Substitutions in a 66-residue minibinder against a ZrgA family zinc uptake protein, mutant by mutant

The target is a ZrgA family zinc uptake protein from Noviherbaspirillum, possibly one domain of it.

Target sequence: MTRMIPMLALALAVAAPSAAHAAGAAGGHHHHGGARLLVAVDGKNLEAELVAPLDSLVGFEHAPRNEKERKALEAVQARFRNPADLLTPTAAAGCSPGPAEVQQSSAGGHAELRALIVFQCLQPRALQDIEVGLFDAFPRLRRLDAEIAVPGRQSAARLDRQRRRITWQASP

Starting minibinder: MDLFSVDPEEARERQQAFRRTFVRLVRERFAEPGEEFPEEDIERYLDDEGFDRFIDLFREFIERHR

In silico complex, binder last:
Amino acid sequence: MTRMIPMLALALAVAAPSAAHAAGAAGGHHHHGGARLLVAVDGKNLEAELVAPLDSLVGFEHAPRNEKERKALEAVQARFRNPADLLTPTAAAGCSPGPAEVQQSSAGGHAELRALIVFQCLQPRALQDIEVGLFDAFPRLRRLDAEIAVPGRQSAARLDRQRRRITWQASP
Amino acid sequence: MDLFSVDPEEARERQQAFRRTFVRLVRERFAEPGEEFPEEDIERYLDDEGFDRFIDLFREFIERHR
Repeated sequence: MTRMIPMLALALAVAAPSAAHAAGAAGGHHHHGGARLLVAVDGKNLEAELVAPLDSLVGFEHAPRNEKERKALEAVQARFRNPADLLTPTAAAGCSPGPAEVQQSSAGGHAELRALIVFQCLQPRALQDIEVGLFDAFPRLRRLDAEIAVPGRQSAARLDRQRRRITWQASP
Repeated sequence: MDLFSVDPEEARERQQAFRRTFVRLVRERFAEPGEEFPEEDIERYLDDEGFDRFIDLFREFIERHR
């Protein structure tokens, strides 16, 4: 009865040999201005995880060494204190952000910023898109790989300065 | 964490809770009757390496079913 047969359909083995996946996970070392955004909608919550190489946000990945670099990091903090400027879900859904949870991690000389933003939405069934303000907030950011998971519907998009909206259809 | 006074363990727990929700939603759409994908024990997908692998599978699924 413990059926882990889905490992056949897991395609894990198939997908792994496929060279189709770029190692574009922002957690790796994808830092030519890239980042990853993952969004989950569950109940009244829209939760978003942003993972970006620190370089994509401030232009360096080391601990701040002088006042200029400290000010750059403070500016990043300030951006995440106002998450409504970074992500704008469908207005009809009536979403209000809470404080962002931000962490920094380092591995192999590379620093990443991970931010978790939670919106509480009065009418989550109206959700169908997110306008992304990240490219204006972070001029070095050039690409964003976005993935959306909502009940019964999933979507993926690659965004840039010209394409800043993630869309999906909510089931009425 | 230097940028914010955030408890690292609390932040990791919130991250894993988010990832658990994301994986569950994808499983609900992606899993076929009679097959379970991903495994029932989704905890294997919640660390960075496992989650990155899961996202690759998710992206492949979306592209194949467009």

Both the structures and the binding outcomes below are computed from models, and no experiment has tested them.

The first mutant carries E39D and F58Y. It is predicted to be neutral for binding, so the starting design stays as the template, meaning the best design so far. E39 is in a loop with no lasting contact to the target, and D39 has none either. F58, on the binder's helix 3, lies against the target's E147 and Q154, and Y58 rests on the same pair. Y keeps the aromatic ring and adds only a hydroxyl, which probably explains why so little changes.

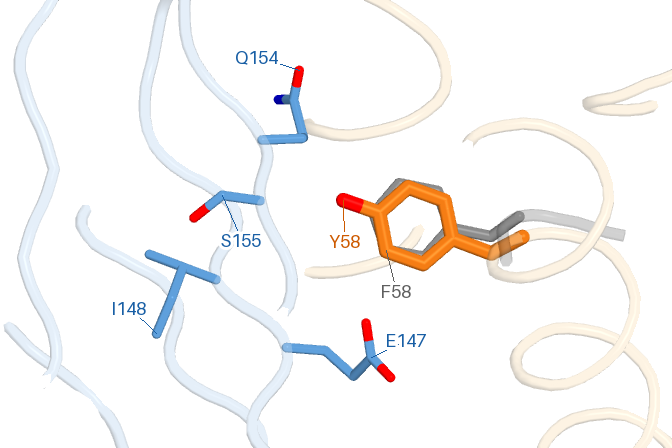
Close-up of F58Y with the target's E147, I148, Q154 and S155; the old side chain is gray, the new one orange and the target residues blue. Only one of the repeated predictions is pictured each time, with dashes for its possible hydrogen bonds; the discussion ignores those that don't recur across predictions.

The next mutant has a single substitution, F58S, at that same helix 3 position. Relative to the template, binding is predicted to improve, and S58 is carried forward. The F58 ring packed against the target's E147 and Q154, one charged residue and one polar one. S58 hydrogen-bonds to both instead. Nearby, the binder's I62 now packs on E147, while L25 loses a backbone hydrogen bond to Q154. A plausible reading is that a small hydroxyl side chain suits this polar pair better than a bulky ring does, whether or not the ring carries a hydroxyl.

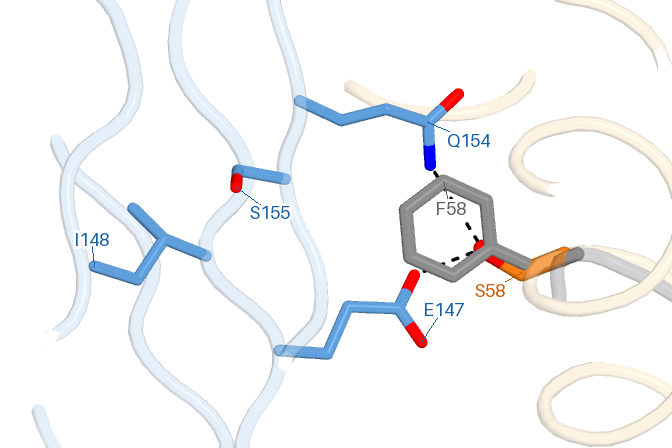
Close-up of F58S with the target's E147, I148, Q154 and S155.

The next mutant combines P33H and I55V. With the template as the baseline, the pair is predicted to raise affinity for the target, and both substitutions join the template. P33, at the end of helix 1, makes no lasting contact with the target, and neither does H33. On helix 3, I55 packs on the target's L38; V55, slightly smaller but still greasy, packs on L38 and also on R36. Elsewhere, R29 gains a hydrogen bond to the backbone of G152 and F61 packs on Q154, while R59 loses its salt bridge with E147. The two substitutions were never separated, so neither can claim the gain, and the contacts don't settle the matter.

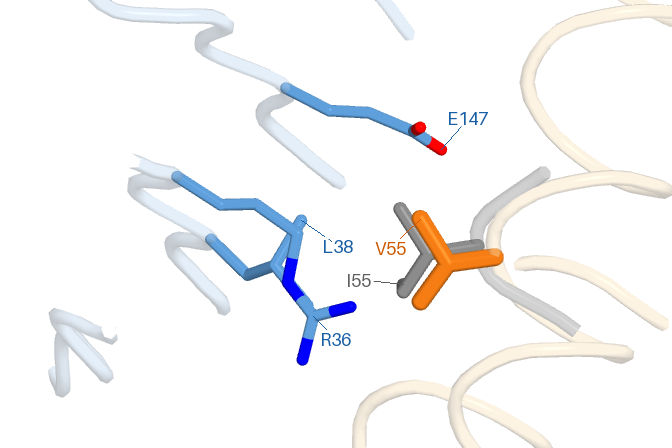
Close-up of I55V with the target's R36, L38 and E147, the old binder laid onto the new pose.

The next mutant is A11I, on helix 1. It is predicted to be neutral for binding, and the template stays as it was. A11 only grazes the target's E101 and Q103, and I11 does no more, even though the modelled pose shifts somewhat. The extra hydrophobic bulk seems to find nothing greasy to rest on here, since its neighbors are a charged residue and a polar one.

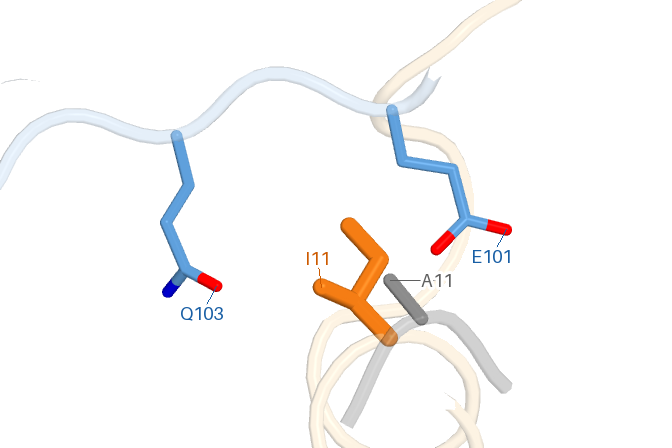
Close-up of A11I with the target's E101 and Q103.

The next mutant pairs L3M with F18E. Relative to the template, binding is predicted to deteriorate, so neither substitution is kept. In the loop before helix 1, L3 packs on the target's R81 and A100, while M3 packs on Q77. On helix 1, F18 lies across L38, A40, E47, E49 and L116. E18 keeps only E47 and L116, and its negative charge sits close to that of E47. New contacts appear as well: Q15 hydrogen-bonds to E49, F22 packs on V39, and D52 forms a salt bridge with R114. They evidently don't compensate. Swapping an aromatic ring for a negative charge beside an acidic residue is the likelier problem, though L3M may contribute.

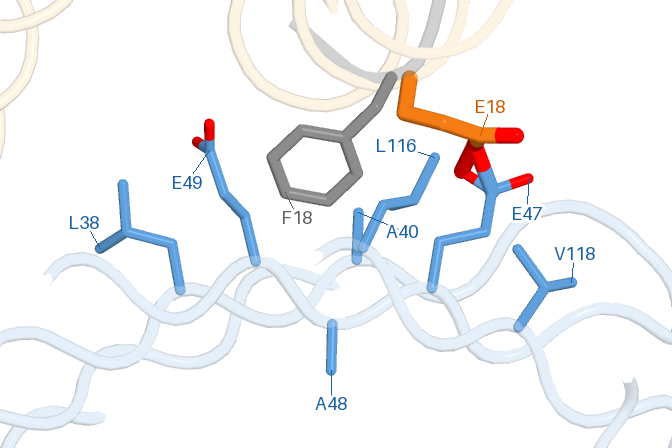
Close-up of F18E with the target's L38, A40, E47, A48, E49, L116 and V118.

The next mutant has R19N and F22Y, both on helix 1. With the template as the baseline, it is predicted to keep affinity for the target unchanged, and the template stands. R19 forms a salt bridge with the target's E49 but also sits near the like-charged R114; N19 merely grazes E49. F22 packs on L38, A40, E147 and A149. Y22 keeps L38 and A149, loses A40, and hydrogen-bonds to E147. In the binder's loop, L3 now reaches P64, and F4 reaches L54 and V76. R19's attraction to E49 may be partly offset by repulsion from R114, which would make its loss cheap.

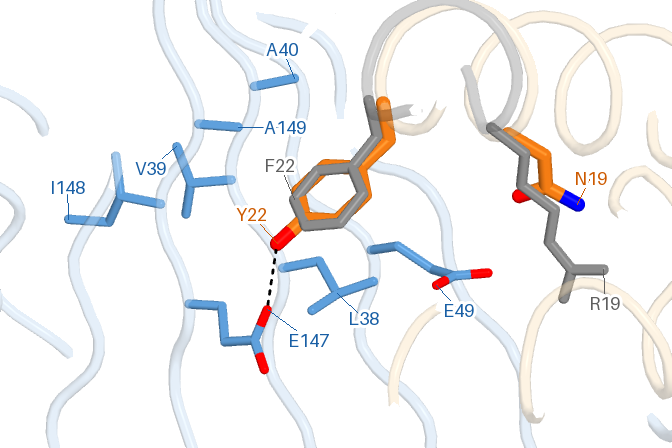
Close-up of F22Y and R19N with the target's L38, V39, A40, E49, E147, I148 and A149.

The next mutant puts two aromatics on helix 1, L25F and R29Y. It is predicted to be neutral for binding, and the template is unchanged. L25 packs on the target's A40, A149, V150 and P151; F25 keeps the last three and swaps A40 for D42. R29 packs on G152, R153 and Q154 and hydrogen-bonds to the backbone of G152. Y29 keeps the packing but not that bond. The pose shifts, and F61 lets go of Q154. One hydrophobic side chain replacing another at position 25 probably costs little.

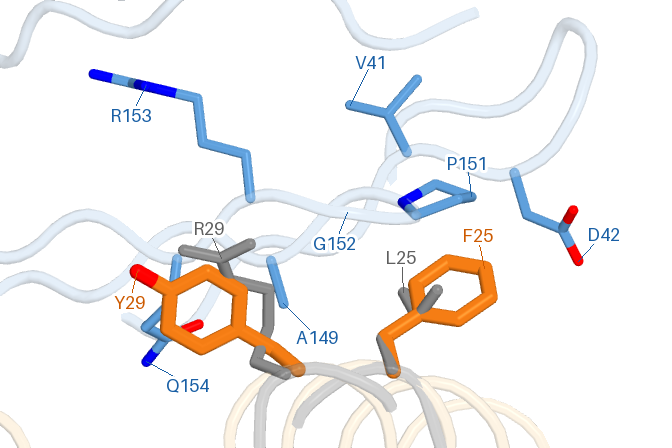
Close-up of L25F and R29Y with the target's V41, D42, A149, P151, G152, R153 and Q154.

The next mutant joins R19F on helix 1 with F51W on helix 3. Relative to the template, binding is predicted to deteriorate, and neither substitution is retained. R19 gives up its salt bridge with the target's E49, and F19 finds no lasting contact at all. F51 packs on L38, whereas W51 packs on both L38 and E49. The pose shifts, and Q15 now packs on R114. Losing the salt bridge can't be the whole story, because R19N lost it too without a predicted penalty. A greasy ring with nothing to pack against is a possible culprit, but F51W can't be cleared.

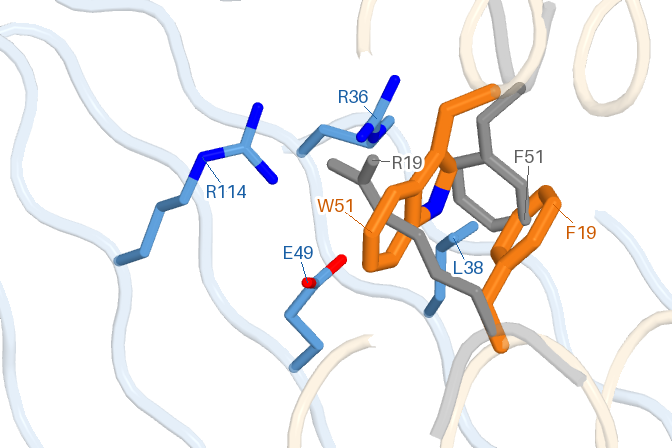
Close-up of F51W and R19F with the target's R36, L38, E49 and R114, the old binder laid onto the new pose.

The next mutant carries R29F and F51Y. With the template as the baseline, it is expected to keep affinity for the target where it was, so the template remains. F29 packs on the target's G152, R153 and Q154 just as R29 does, but without the hydrogen bond to the backbone of G152. Y51 still packs on L38 and adds packing and a hydrogen bond to E49. The pose shifts: A11 gains a backbone hydrogen bond to Q103, F18 reaches V39, F30 packs on Q154, and F61 loses Q154. With gains and losses this mixed, the contacts fit a level result without proving its cause.

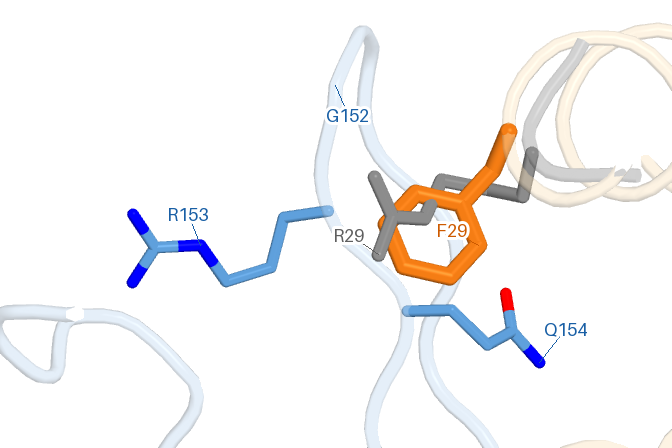
Close-up of R29F with the target's G152, R153 and Q154.

The next mutant combines V6R in the loop with L25Y on helix 1. It is predicted to be neutral for binding, and the template carries on. V6 only brushes the target's E101, and R6 makes no lasting contact, so the opposite charge isn't put to use. L25 packs on A40, A149, V150 and P151; Y25 trades A40 for V41 and hydrogen-bonds to the backbone of V41. The pose shifts, F18 picks up V39, and R24 loses its salt bridge with D42. The new hydrogen bond may roughly balance that loss.

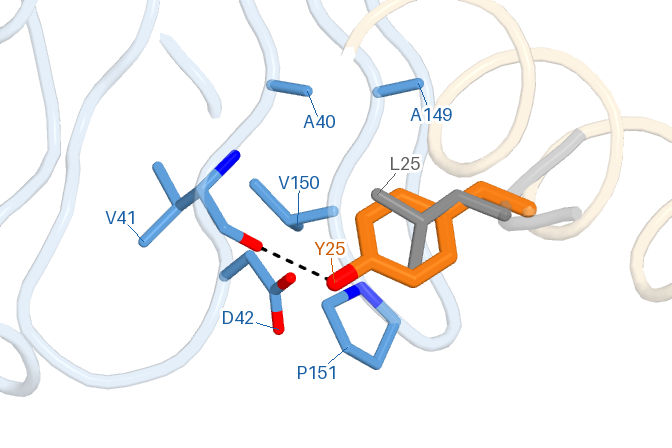
Close-up of L25Y with the target's A40, V41, D42, A149, V150 and P151.

The next mutant has F4T in the loop and D52E on helix 3. Relative to the template, binding is predicted to improve, and both substitutions are carried forward. F4 packs on the target's Q77, R81 and V102. T4 packs on Q103 instead and hydrogen-bonds to the backbone of Q104. E52 keeps the salt bridge that D52 makes with R36. With the shifted pose, D2 packs on Q104 and L3 on L73 and V76, but R19 loses its salt bridge with E49 and D48 loses its own with R114. T4 may help by being small and able to hydrogen-bond next to polar residues, but D52E came along with it, so the credit stays open.

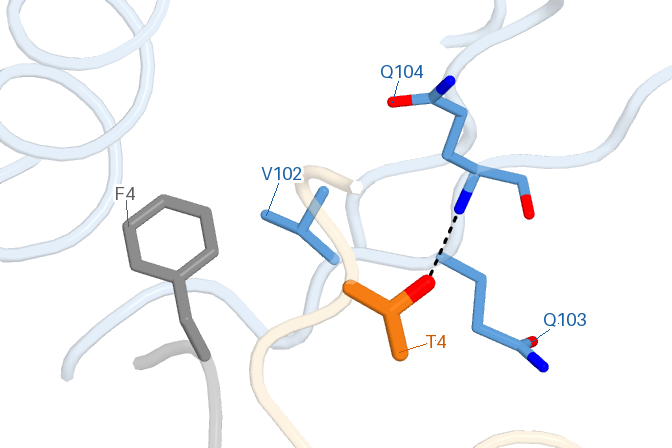
Close-up of F4T with the target's V102, Q103 and Q104, the old binder laid onto the new pose.

The next mutant pairs F22H on helix 1 with D48Y on helix 3. With the template as the baseline, it is predicted to lower affinity for the target, and both substitutions are dropped. F22 packs on the target's L38, A40, E147 and A149. H22 keeps L38 and hydrogen-bonds to E147, but loses both alanines. D48 only grazes R114, while Y48 packs on it. Q15 gains packing on Q103 and hydrogen bonds to the backbones of E101 and R114, and V6 loses E101. H is smaller and more polar than F or Y, so it may fill this largely greasy site less well, although D48Y could share the blame.

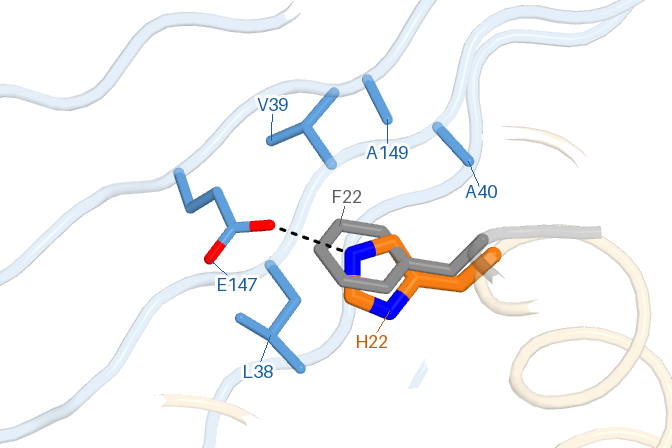
Close-up of F22H with the target's L38, V39, A40, E147 and A149.

The next mutant is L25H, on helix 1. It is predicted to be neutral for binding, and the template doesn't change. L25 packs on the target's A40, A149, V150 and P151; H25 keeps all but A40 and hydrogen-bonds to the backbone of V41. M1 gains packing on Q77, while R24 loses its salt bridge with D42. Much of the packing survives, which may be why this more polar side chain is tolerated.

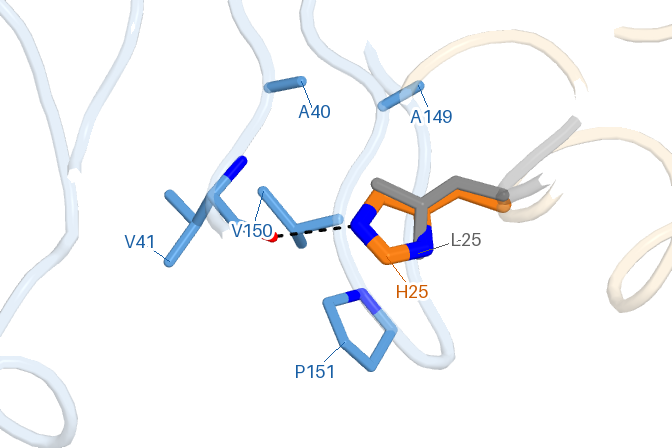
Close-up of L25H with the target's A40, V41, A149, V150 and P151.

The next mutant is Q15D, also on helix 1. Relative to the template, binding is predicted to persist unchanged, so Q15 stays. Q15 only skims the target's E49, R114 and L116. D15 forms a salt bridge with R114 and hydrogen-bonds to Q103, but it also brings a negative charge close to E49. Attraction to one neighbor and repulsion from the other plausibly cancel.

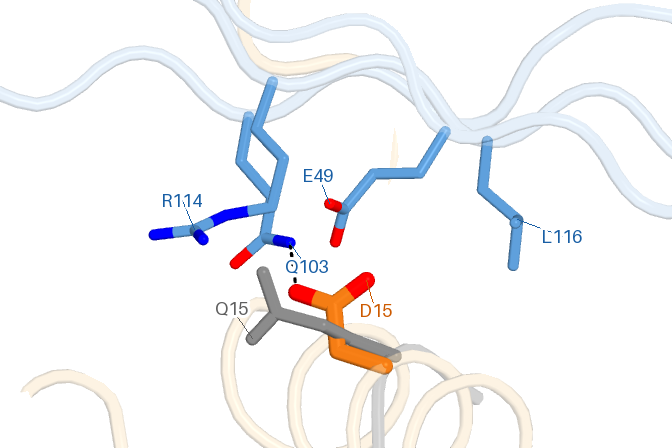
Close-up of Q15D with the target's E49, Q103, R114 and L116.

The next mutant joins R14W and F18L, both on helix 1. With the template as the baseline, it is predicted to lower affinity for the target, and neither substitution is kept. R14 packs on the target's E101 and forms a salt bridge with it. W14 gives up the salt bridge and spreads over P99, A100, E101, L116 and V118. L18 holds A40, E47 and E49 and adds A48, but loses L38 and L116. The pose shifts: Q15 packs on L116, and R19 regains its salt bridge with E49 while nearing the like-charged R36. D2 loses Q104, and L3 loses L73 and V76. The smaller, non-aromatic L may cover the site less well than F, but the pair can't be untangled.

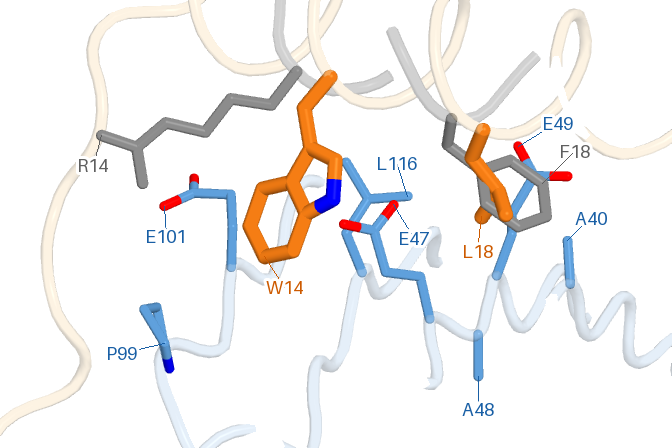
Close-up of F18L and R14W with the target's A40, E47, A48, E49, P99, E101 and L116.

The next mutant is R14Y on its own. It is predicted to be neutral for binding, and the template still has R14. Y14 goes on packing against the target's E101 but loses the salt bridge. That bridge therefore seems to add little to the prediction, perhaps because the packing that remains is enough.

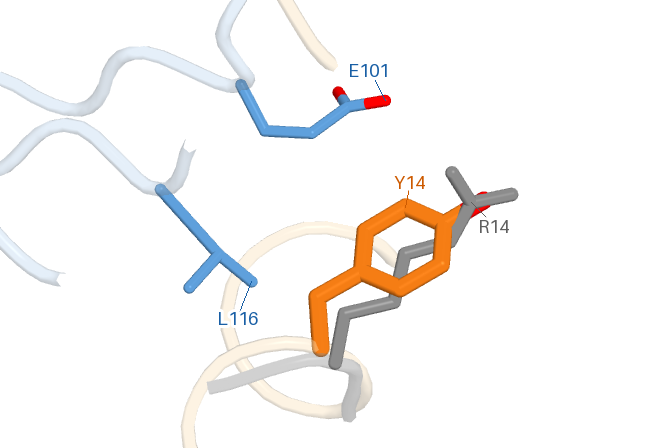
Close-up of R14Y with the target's E101 and L116.

The next mutant has L25S and R29N, both on helix 1. Relative to the template, binding is predicted to persist unchanged, and neither substitution is adopted. L25 packs on the target's A40, A149, V150 and P151, while S25 keeps only A149 and V150. N29 loses R153 but still packs on G152 and Q154, and it hydrogen-bonds to Q154 and to the backbones of V150 and G152. M1 gains Q77 and E28 gains P151, while R24 loses its salt bridge with D42. N29's extra hydrogen bonds may make up for the packing lost at S25, though the pair was only tried together.

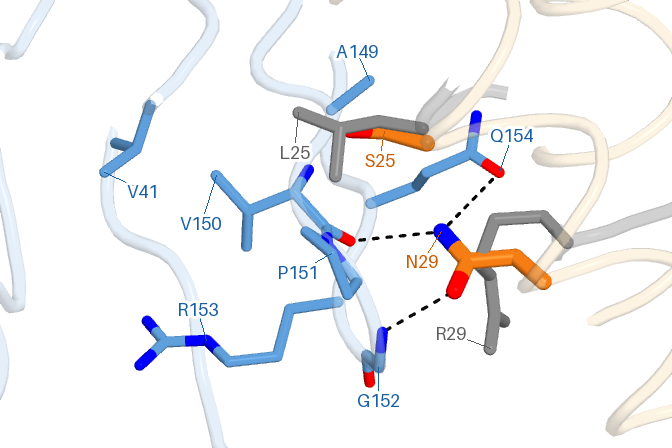
Close-up of R29N and L25S with the target's V41, A149, V150, P151, G152, R153 and Q154.

The next mutant is A11N, on helix 1. With the template as the baseline, it is expected to keep affinity for the target at the same level, and A11 stays. N11 packs on the target's Q103 just as A11 does, and the only other change is M1 packing on Q77. N is polar, yet it forms no new hydrogen bond here, which fits a flat result.

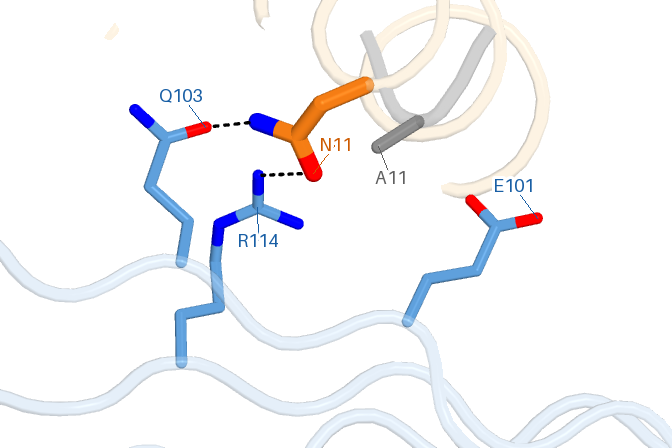
Close-up of A11N with the target's E101, Q103 and R114.

That leaves the template with F4T, P33H, D52E, I55V and F58S as the best design of the series. It is predicted to bind far better than the starting minibinder, and its modelled interface is a confident one.

Best design: MDLTSVDPEEARERQQAFRRTFVRLVRERFAEHGEEFPEEDIERYLDDEGFERFVDLSREFIERHR

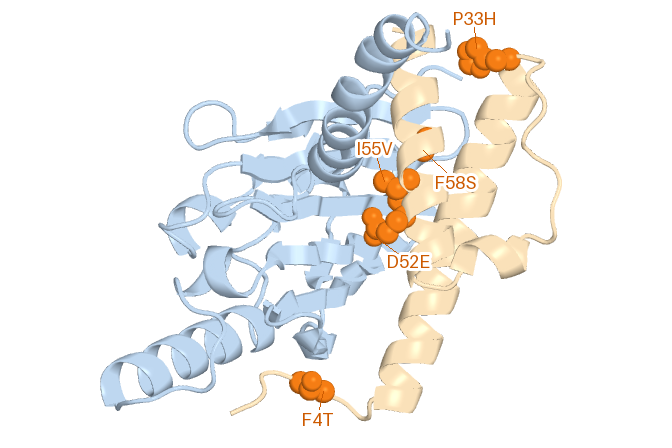
The whole final complex, target in pale blue and binder in pale orange, with the side chains that differ from the start as orange spheres.

What does this target want from a binder? The predictions favor an aromatic, hydrophobic core on helix 1. F18 covers the target's L38, A40 and L116 and the flanks of E47 and E49, and both mutants that replaced it, with E or L, were predicted to be worse, though each had a second substitution. F22 sits by L38, A40, E147 and A149; Y looks tolerable there, while H is doubtful. On helix 3, F51 and V55 add hydrophobic contact with L38, and E52 supplies a negative charge for R36.

At the edges, small side chains that can hydrogen-bond look better. S58, facing E147 and Q154, is the clearest case because it was tested alone. T4, beside Q103 and the backbone of Q104, points the same way, with the caveat that D52E came with it.

Other positions are forgiving. Position 25 accepts F, Y, H or S in place of L, position 29 accepts Y, F or N in place of R, and position 11 accepts I or N, all with no predicted gain. R14 can become Y, so its salt bridge with E101 seems dispensable.

The predictions advise against negative charge next to E47 and E49, against shrinking F18, and, more tentatively, against a greasy side chain at position 19, where F found nothing to pack on. They also caution against tallying contacts: several mutants gained hydrogen bonds or salt bridges and were predicted to bind no better, or even worse.